Side-chain replacements in a minibinder against human cofilin-1

The binder covers a helical stretch of the actin-binding protein cofilin-1, along with neighbouring loops, strand residues and the amino terminus. This surface presents leucine, methionine and isoleucine among charged and polar side chains.

Target sequence: ASGVAVSDGVIKVFNDMKVRKSSTPEEVKKRKKAVLFCLSEDKKNIILEEGKEILVGDVGQTVDDPYATFVKMLPDKDCRYALYDATYETKESKKEDLVFIFWAPESAPLKSKMIYASSKDAIKKKLTGIKHELQANCYEEVKDRCTLAEKLGGSAVISLEGKPL

Starting binder, 63 residues in three helices: QHLSPEERARERQRLLEEMARFLTEEMGIPPSEAERRIRKFREAYSDEQLDRMGREFVREYLQ

A model of the two together, with the target as the first chain:
């Protein structure tokens, strides 16, 4: 093989999260708020990580703080890619944007860091139109909401997920 | 445990050589593309992070 491929499931989830048209309330509840992608067992594909998601309908029900919940999904000893659908405010408006997150903690195995870092640009090319990217290398960095806010709009961002910065 | 700048450079080089071997031999990536991906890998991390990874690599794989 000539490198790590992106599974069709990852591409489908991205497109579903990006497209907002013609959504019923029931369809909105099932929309992904956050997902993780990981390497397949044979290390040849990036795949959707089963059981690691937050749905829009979960927020305010089983998930009180979606960003904090998302951060807890990140493993301390391995890399992940993620998509997070951030809701944030500026002085002028409330906004919602999809963020590509590369989680690369220092405690991850060297070969995992090599594979994920070297594959990142190829995967981003499959996620056509993604506007925001965050790399985080430790929990202290990613837990700080200002880290994500900087990527979304810098000092113009005044709240993230309904919480003031 | 304090390394000179020259010693740190050697450890990074050993890390990058293993990355090149891994990408070409185990992942089947052509050498010119592997070189481009290694450059992007180096750009994704700070010098301090690369130094720690080089030290970890030497400790784990060359001891």
């Amino acid at each position: 093989a000539s490198g790590v491929a992106v599974s069709d499931g990852v591409i489908k989830v991205f497109n579903d999260m990006k497209v907002r048209k013609s959504s019923t309330p029931e369809e909105v509840k099932k929309r992904k708020k956050a997902v993780l992608f990981c390497l397949s067992e044979d290390k040849k594909n990036i795949i959707l990580e089963e059981g690691k998601e937050i749905l829009v309908g979960d927020v305010g029900q089983t998930v009180d703080d979606p960003y904090a919940t998302f951060v807890k999904m990140l493993p301390d000893k391995d890399c992940r890619y993620a998509l997070y659908d951030a809701t944030y405010e500026t002085k002028e408006s409330k906004k919602e944007d999809l963020v590509f997150i590369f989680w690369a903690p220092e405690s991850a195995p060297l070969k995992s860091k090599m594979i994920y870092a070297s594959s990142k640009d190829a995967i981003k090319k499959k996620l056509t139109g993604i506007k925001h990217e965050l790399q985080a290398n430790c929990y202290e960095e990613v837990k700080d909401r200002c880290t994500l806010a900087e990527k979304l709009g810098g000092s113009a961002v005044i709240s993230l997920e309904g919480k003031p910065l | 445990q304090h390394l000179s700048p020259e010693e740190r450079a050697r450890e990074r080089q050993r890390l990058l050589e293993e990355m090149a071997r891994f990408l070409t031999e185990e992942m089947g990536i052509p050498p010119s593309e592997a070189e481009r991906r290694i450059r992007k890998f180096r750009e994704a991390y700070s010098d301090e992070q690369l130094d720690r990874m080089g030290r970890e690599f030497v400790r784990e794989y060359l001891q």

All structures and binding effects here come from computation, not measurement. Each trial makes replacements in the best binder so far, called the reference, and is compared with it.

Trial 1 changes arginine 21 to tryptophan in the first helix, and predicted affinity is essentially unchanged. Arg21 lies near the target's Lys111, a pairing of like charges, while tryptophan finds no lasting contact. Binder Arg37 moves from the target's Ser118 to its Ser2. The starting design remains the reference.

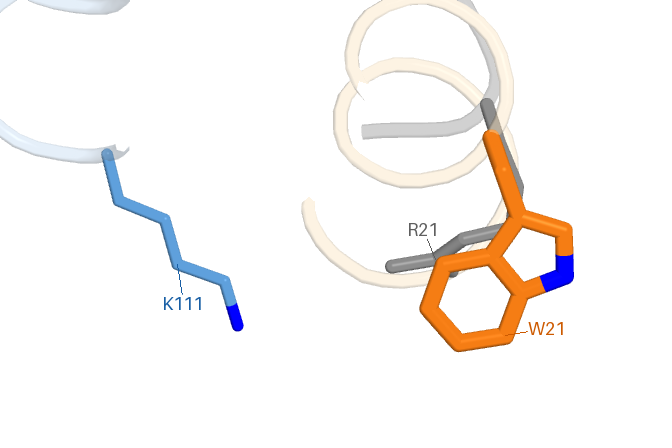
Arginine 21 to tryptophan, with the old side chain gray, the new one orange and target Lys111 blue. The close-ups each come from a single predicted structure, whose polar contacts are dashed; the text counts only contacts that most of the models share.

Trial 2 changes arginine 21 to aspartate, and the modelled interaction gets weaker. An acid might be expected to suit target Lys111, but no reliable bound arrangement emerges to explain the loss. Neither way of removing this positive charge helps.

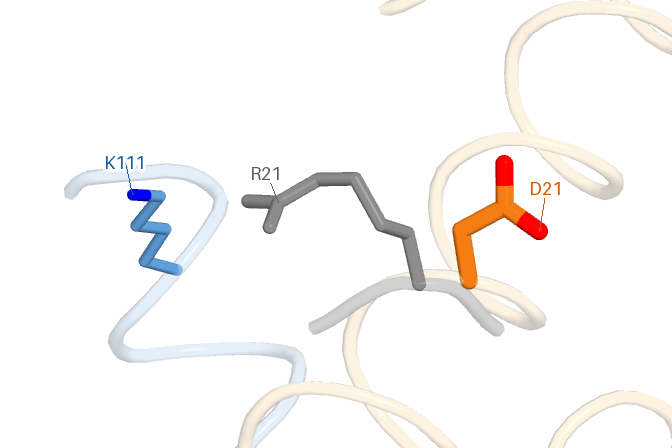
Arginine 21 to aspartate, shown with target Lys111.

In trial 3, tyrosine 45 to leucine is predicted to be very harmful. Tyr45, in the loop before the third helix, rests against target Asn137. With leucine the binder cannot be placed confidently, so the value of a broad ring here is only an inference.

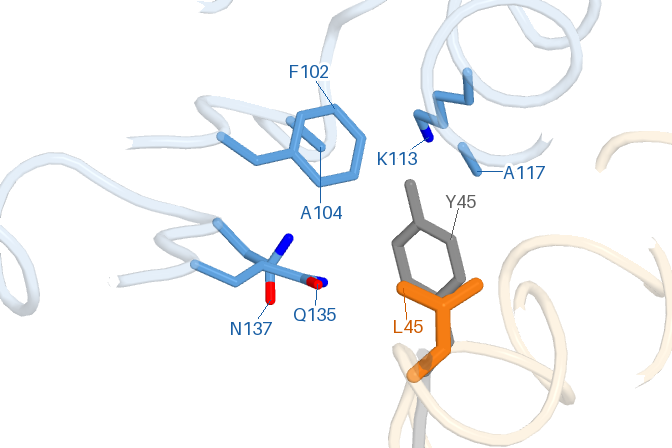
Tyrosine 45 to leucine, with target Phe102, Ala104, Lys113 and Asn137.

Trial 4 combines methionine 27 to glutamate, tyrosine 45 to alanine and arginine 52 to serine. Predicted affinity stays about level. Glu27 keeps target Ile115 and exchanges target Gly3 for Lys43, while Ala45 loses target Asn137 and Ser52 loses the salt bridge to target Glu106. The binder shifts and gains contacts with the target's Ser2 and Ile115, which may compensate. Nothing is carried forward.

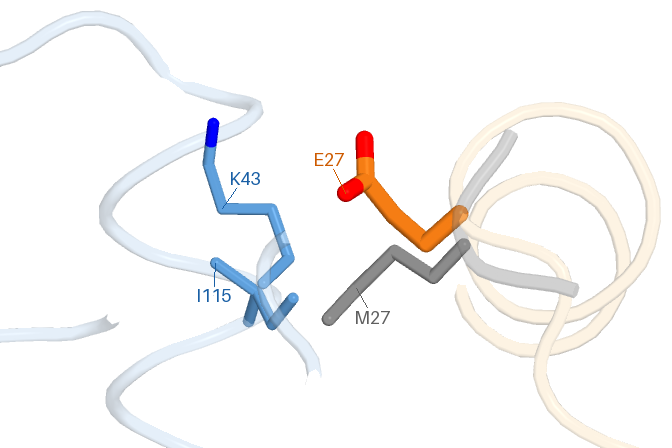
Methionine 27 to glutamate near target Lys43 and Ile115, with the old binder laid onto the new pose.

Trial 5 changes glutamate 18 to tyrosine, arginine 52 to asparagine and tyrosine 61 to phenylalanine, and predicted affinity is slightly higher. Where Glu18 in the first helix only grazes target Lys111, Tyr18 lies against target Met114, a good partner for an aromatic ring. In the third helix, Asn52 gives up the salt bridge to target Glu106, and Phe61 loses a faint contact with target Leu110. Binder Gln49 gains a hydrogen bond to target Asn137. The contributions cannot be separated, and all three replacements enter the reference.

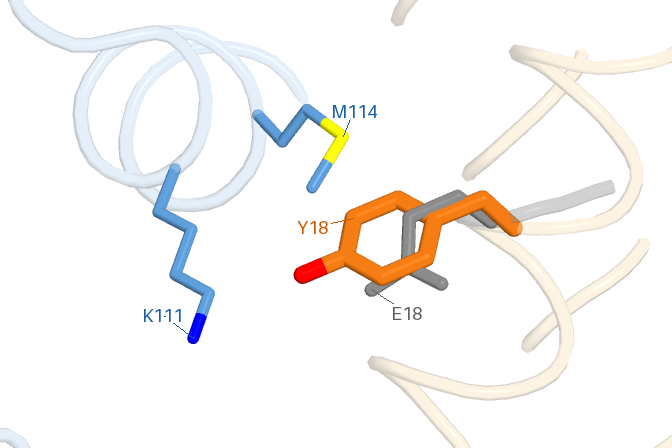
Glutamate 18 to tyrosine, with target Lys111 and Met114.

Trial 6 takes tyrosine 18 to glutamate, isoleucine 29 to leucine, tyrosine 45 to phenylalanine and asparagine 52 to threonine. The set is predicted to be harmless but brings no gain, so the reference stands. Glu18 still reaches target Met114, Leu29 moves from target Gly3 to Ser2, and Thr52 has no stable partner. Phe45 trades target Lys113 for Phe102 and Ala117, nonpolar contacts that may offset the lost backbone hydrogen bond from binder Ala44 to target Gln135.

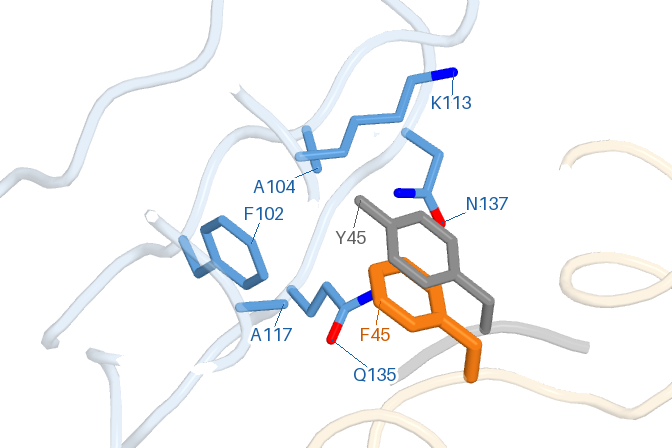
Tyrosine 45 to phenylalanine, with target Phe102, Lys113 and Ala117.

Trial 7 changes phenylalanine 22 to leucine, arginine 37 to serine, phenylalanine 41 to leucine and methionine 53 to tyrosine. The modelled interaction gets much weaker. In the reference these residues span the target's helical stretch: Phe22 covers its Lys111 and Ile115, Arg37 its Ser118, Phe41 its Met114 and Ala117, and Met53 its Leu110 and Lys113. Shrinking three and enlarging the fourth plausibly spoils the fit, though there is no dependable structure to show how.

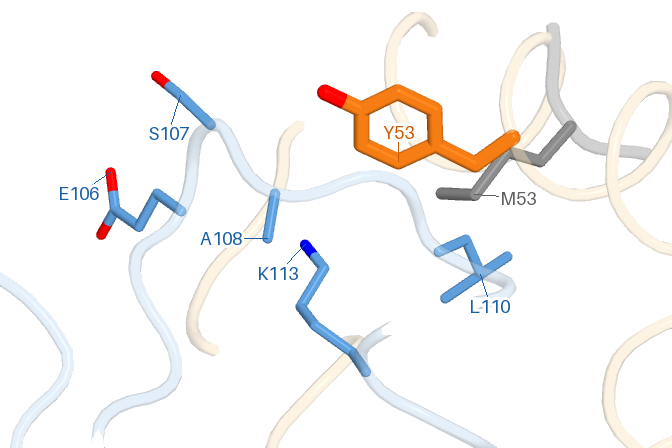
Methionine 53 to tyrosine near target Leu110 and Lys113, with the old binder laid onto the new pose.

Trial 8 changes glutamine 49 to leucine in the third helix, and predicted affinity is much higher. The hydrogen bond to target Asn137 gives way to packing against both that residue and target Glu106. Polar residues also have carbon surfaces, and covering them may be worth more than a hydrogen bond that competes with water. Elsewhere, binder Leu23 gains target Ser118, while binder Lys40 loosens from target Asp121. Leu49 joins the reference.

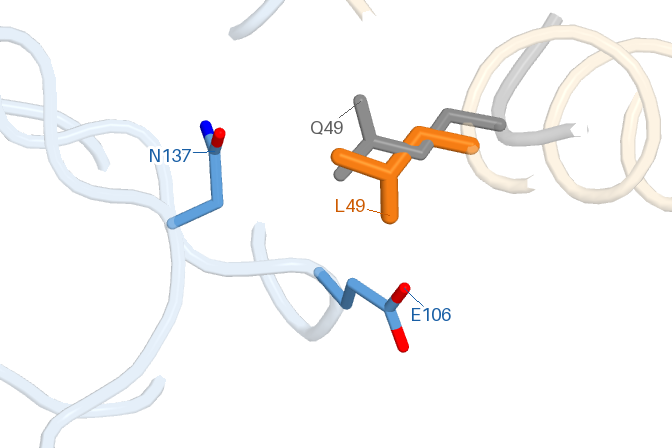
Glutamine 49 to leucine, with target Glu106 and Asn137.

Trial 9 combines glutamate 26 to aspartate, isoleucine 29 to leucine, arginine 36 to lysine and lysine 40 to glutamine. Predicted affinity is lower. In the second helix, Arg36 forms a salt bridge with target Asp121, whereas Lys36 sits near the like charge of target Lys125. Leu29 moves from target Gly3 to Ser2, and positions 26 and 40 remain in marginal contact. Binder Leu23 and Met27 also lose their packing on target Ser118 and Ile115, which may add to the cost.

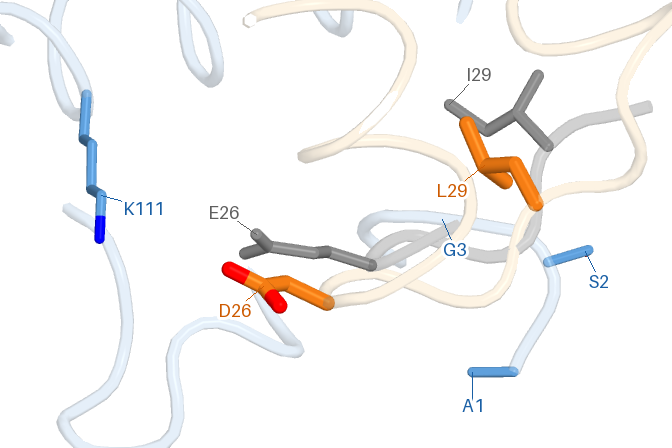
Isoleucine 29 to leucine and glutamate 26 to aspartate, with target Ser2, Gly3 and Lys111.

Trial 10 changes isoleucine 29 to leucine, arginine 36 to lysine and lysine 40 to glutamine, and the modelled interaction gets slightly weaker. Leu29 only brushes target Gly3 and Lys36 loses the bridge to target Asp121, although Gln40 settles against target Ser118. The milder loss than in trial 9 suggests that position 26 prefers glutamate, perhaps for its longer reach toward target Lys111.

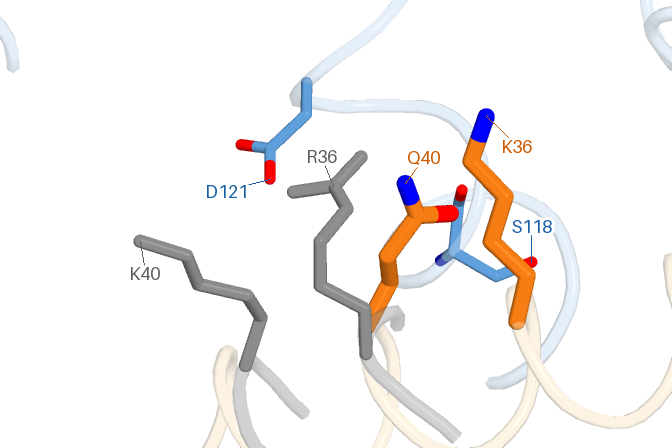
Lysine 40 to glutamine and arginine 36 to lysine, with target Ser118 and Asp121.

In trial 11, tyrosine 18 to glutamate, leucine 23 to phenylalanine, isoleucine 29 to leucine and arginine 37 to histidine are together predicted to be very harmful. Glu18 lets go of target Met114, which the bulkier Phe23 now touches along with target Ser118. His37 preserves arginine's contacts with that serine, and Leu29 turns to target Ser2. Binder Met27 and Met53 lose target Ile115 and Lys113, suggesting disturbed packing without singling out a cause.

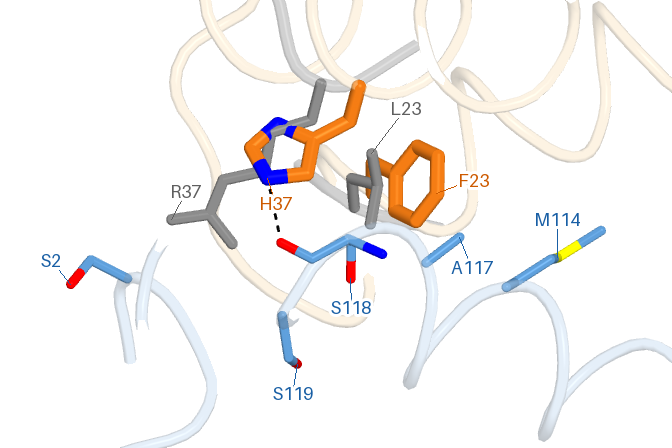
Arginine 37 to histidine and leucine 23 to phenylalanine, with target Met114 and Ser118.

Trial 12 changes proline 5 to arginine, alanine 34 to leucine, arginine 36 to lysine and lysine 40 to glutamine. The modelled interaction gets much stronger, and all four are carried forward. Lys36 again loses the salt bridge, but where Lys40 only skims target Asp121, Gln40 hydrogen-bonds to it and packs against it and target Ser118. Binder Phe41, Ala44 and Tyr45 gain contacts too. Arg5 and Leu34 have no stable target partner and may act through the binder's own helices. Since Lys36 and Gln40 also appear in trial 10, the credit belongs to the combination.

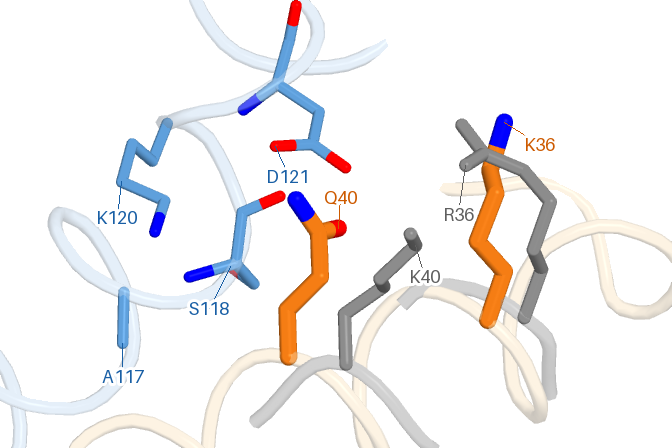
Lysine 40 to glutamine and arginine 36 to lysine, with target Ala117, Ser118, Lys120 and Asp121.

Trial 13 takes isoleucine 29 to glycine, tyrosine 45 to alanine and methionine 53 to tryptophan, and predicted affinity is far lower. Position 29 stays peripheral, but Ala45 gives up the ring's contacts with target Ala104, Lys113 and Asn137. Trp53 spreads from target Lys113 onto Leu110 and Ala117. The binder shifts, and its Leu15 and Tyr18 leave target Met114. Alanine at 45 is tolerated in trial 4, so its cost probably depends on the surrounding residues.

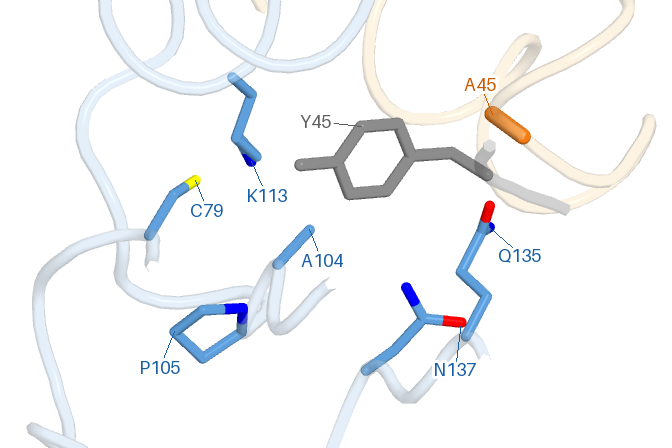
Tyrosine 45 to alanine, with target Ala104, Lys113, Gln135 and Asn137.

Trial 14 combines leucine 23 to phenylalanine, glutamine 40 to leucine and alanine 44 to glycine. The modelled interaction gets far weaker. Leucine's side chain cannot make the hydrogen bond to target Asp121. Gly44 keeps the backbone bond to target Gln135 but loses the one to target Asn137, and glycine may loosen the second helix. Phe23 again extends onto target Met114, possibly displacing binder Leu15, which loses that contact.

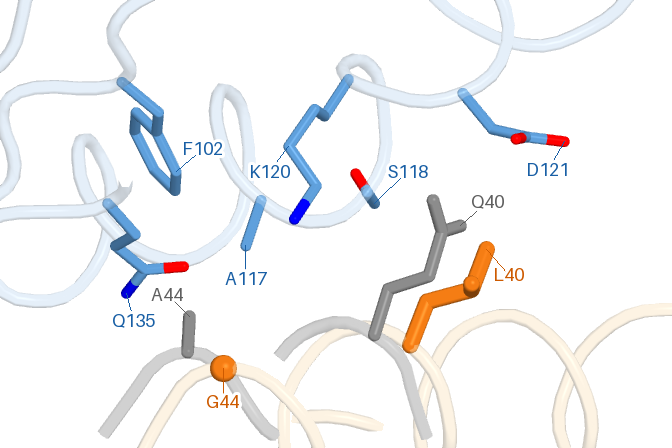
Alanine 44 to glycine and glutamine 40 to leucine, with target Ala117, Asp121 and Gln135.

Trial 15 changes tyrosine 18 to glutamate, glutamine 40 to leucine, phenylalanine 41 to tyrosine and tyrosine 45 to alanine, a set predicted to be severely harmful. It removes the rings on target Met114 and Asn137 and the hydrogen bond to target Asp121, and adds a hydroxyl where Phe41 meets target Lys113, Met114 and Ala117. No trustworthy pose results, leaving the individual effects unresolved.

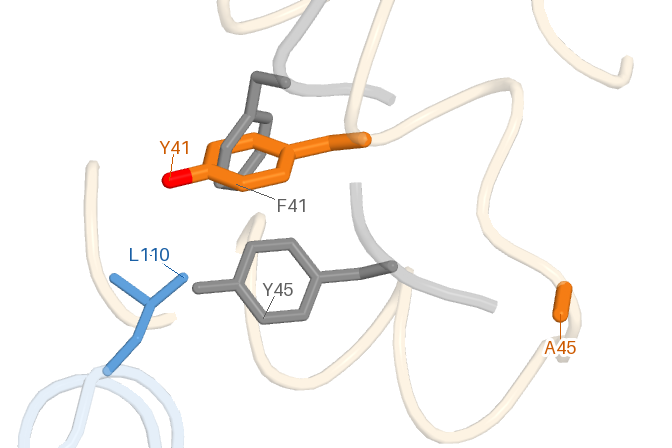
Tyrosine 45 to alanine and phenylalanine 41 to tyrosine, with target Leu110 and the old binder laid onto the new pose.

The best design comes from trial 12, with predicted affinity far above that of the start and a confidently modelled interface. It carries Arg5, Tyr18, Leu34, Lys36, Gln40, Leu49, Asn52 and Phe61.

Final sequence: QHLSREERARERQRLLEYMARFLTEEMGIPPSELEKRIRQFREAYSDELLDNMGREFVREFLQ

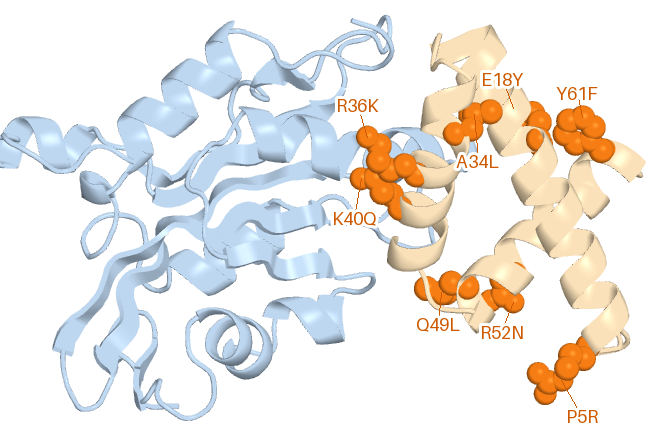
The final complex, with the target pale blue, the binder pale orange and side chains that differ from the start as orange spheres.

The predictions favor nonpolar and aromatic cover over the target's helical stretch from Leu110 to Ser118. Binder Leu15, Tyr18, Met19, Phe22 and Phe41 surround target Met114, flanked by binder Leu23, Met27, Met53 and Phe57. Beside target Asn137, they favor leucine at binder position 49, the clearest single gain, and generally an aromatic ring at 45. Polar contacts line the edge: binder Glu26 pairs with target Lys111, Arg37 with target Ser118, Gln40 with target Asp121, Asn52 with target Glu106, and the Ala44 backbone with target Gln135 and Asn137.

The predictions disfavor aspartate at binder positions 21 and 26 and leucine at 45. On evidence from combined replacements only, they also discourage smaller side chains at 22 and 41, aromatic bulk at 23 and 53, leucine at 40 and glycine at 44.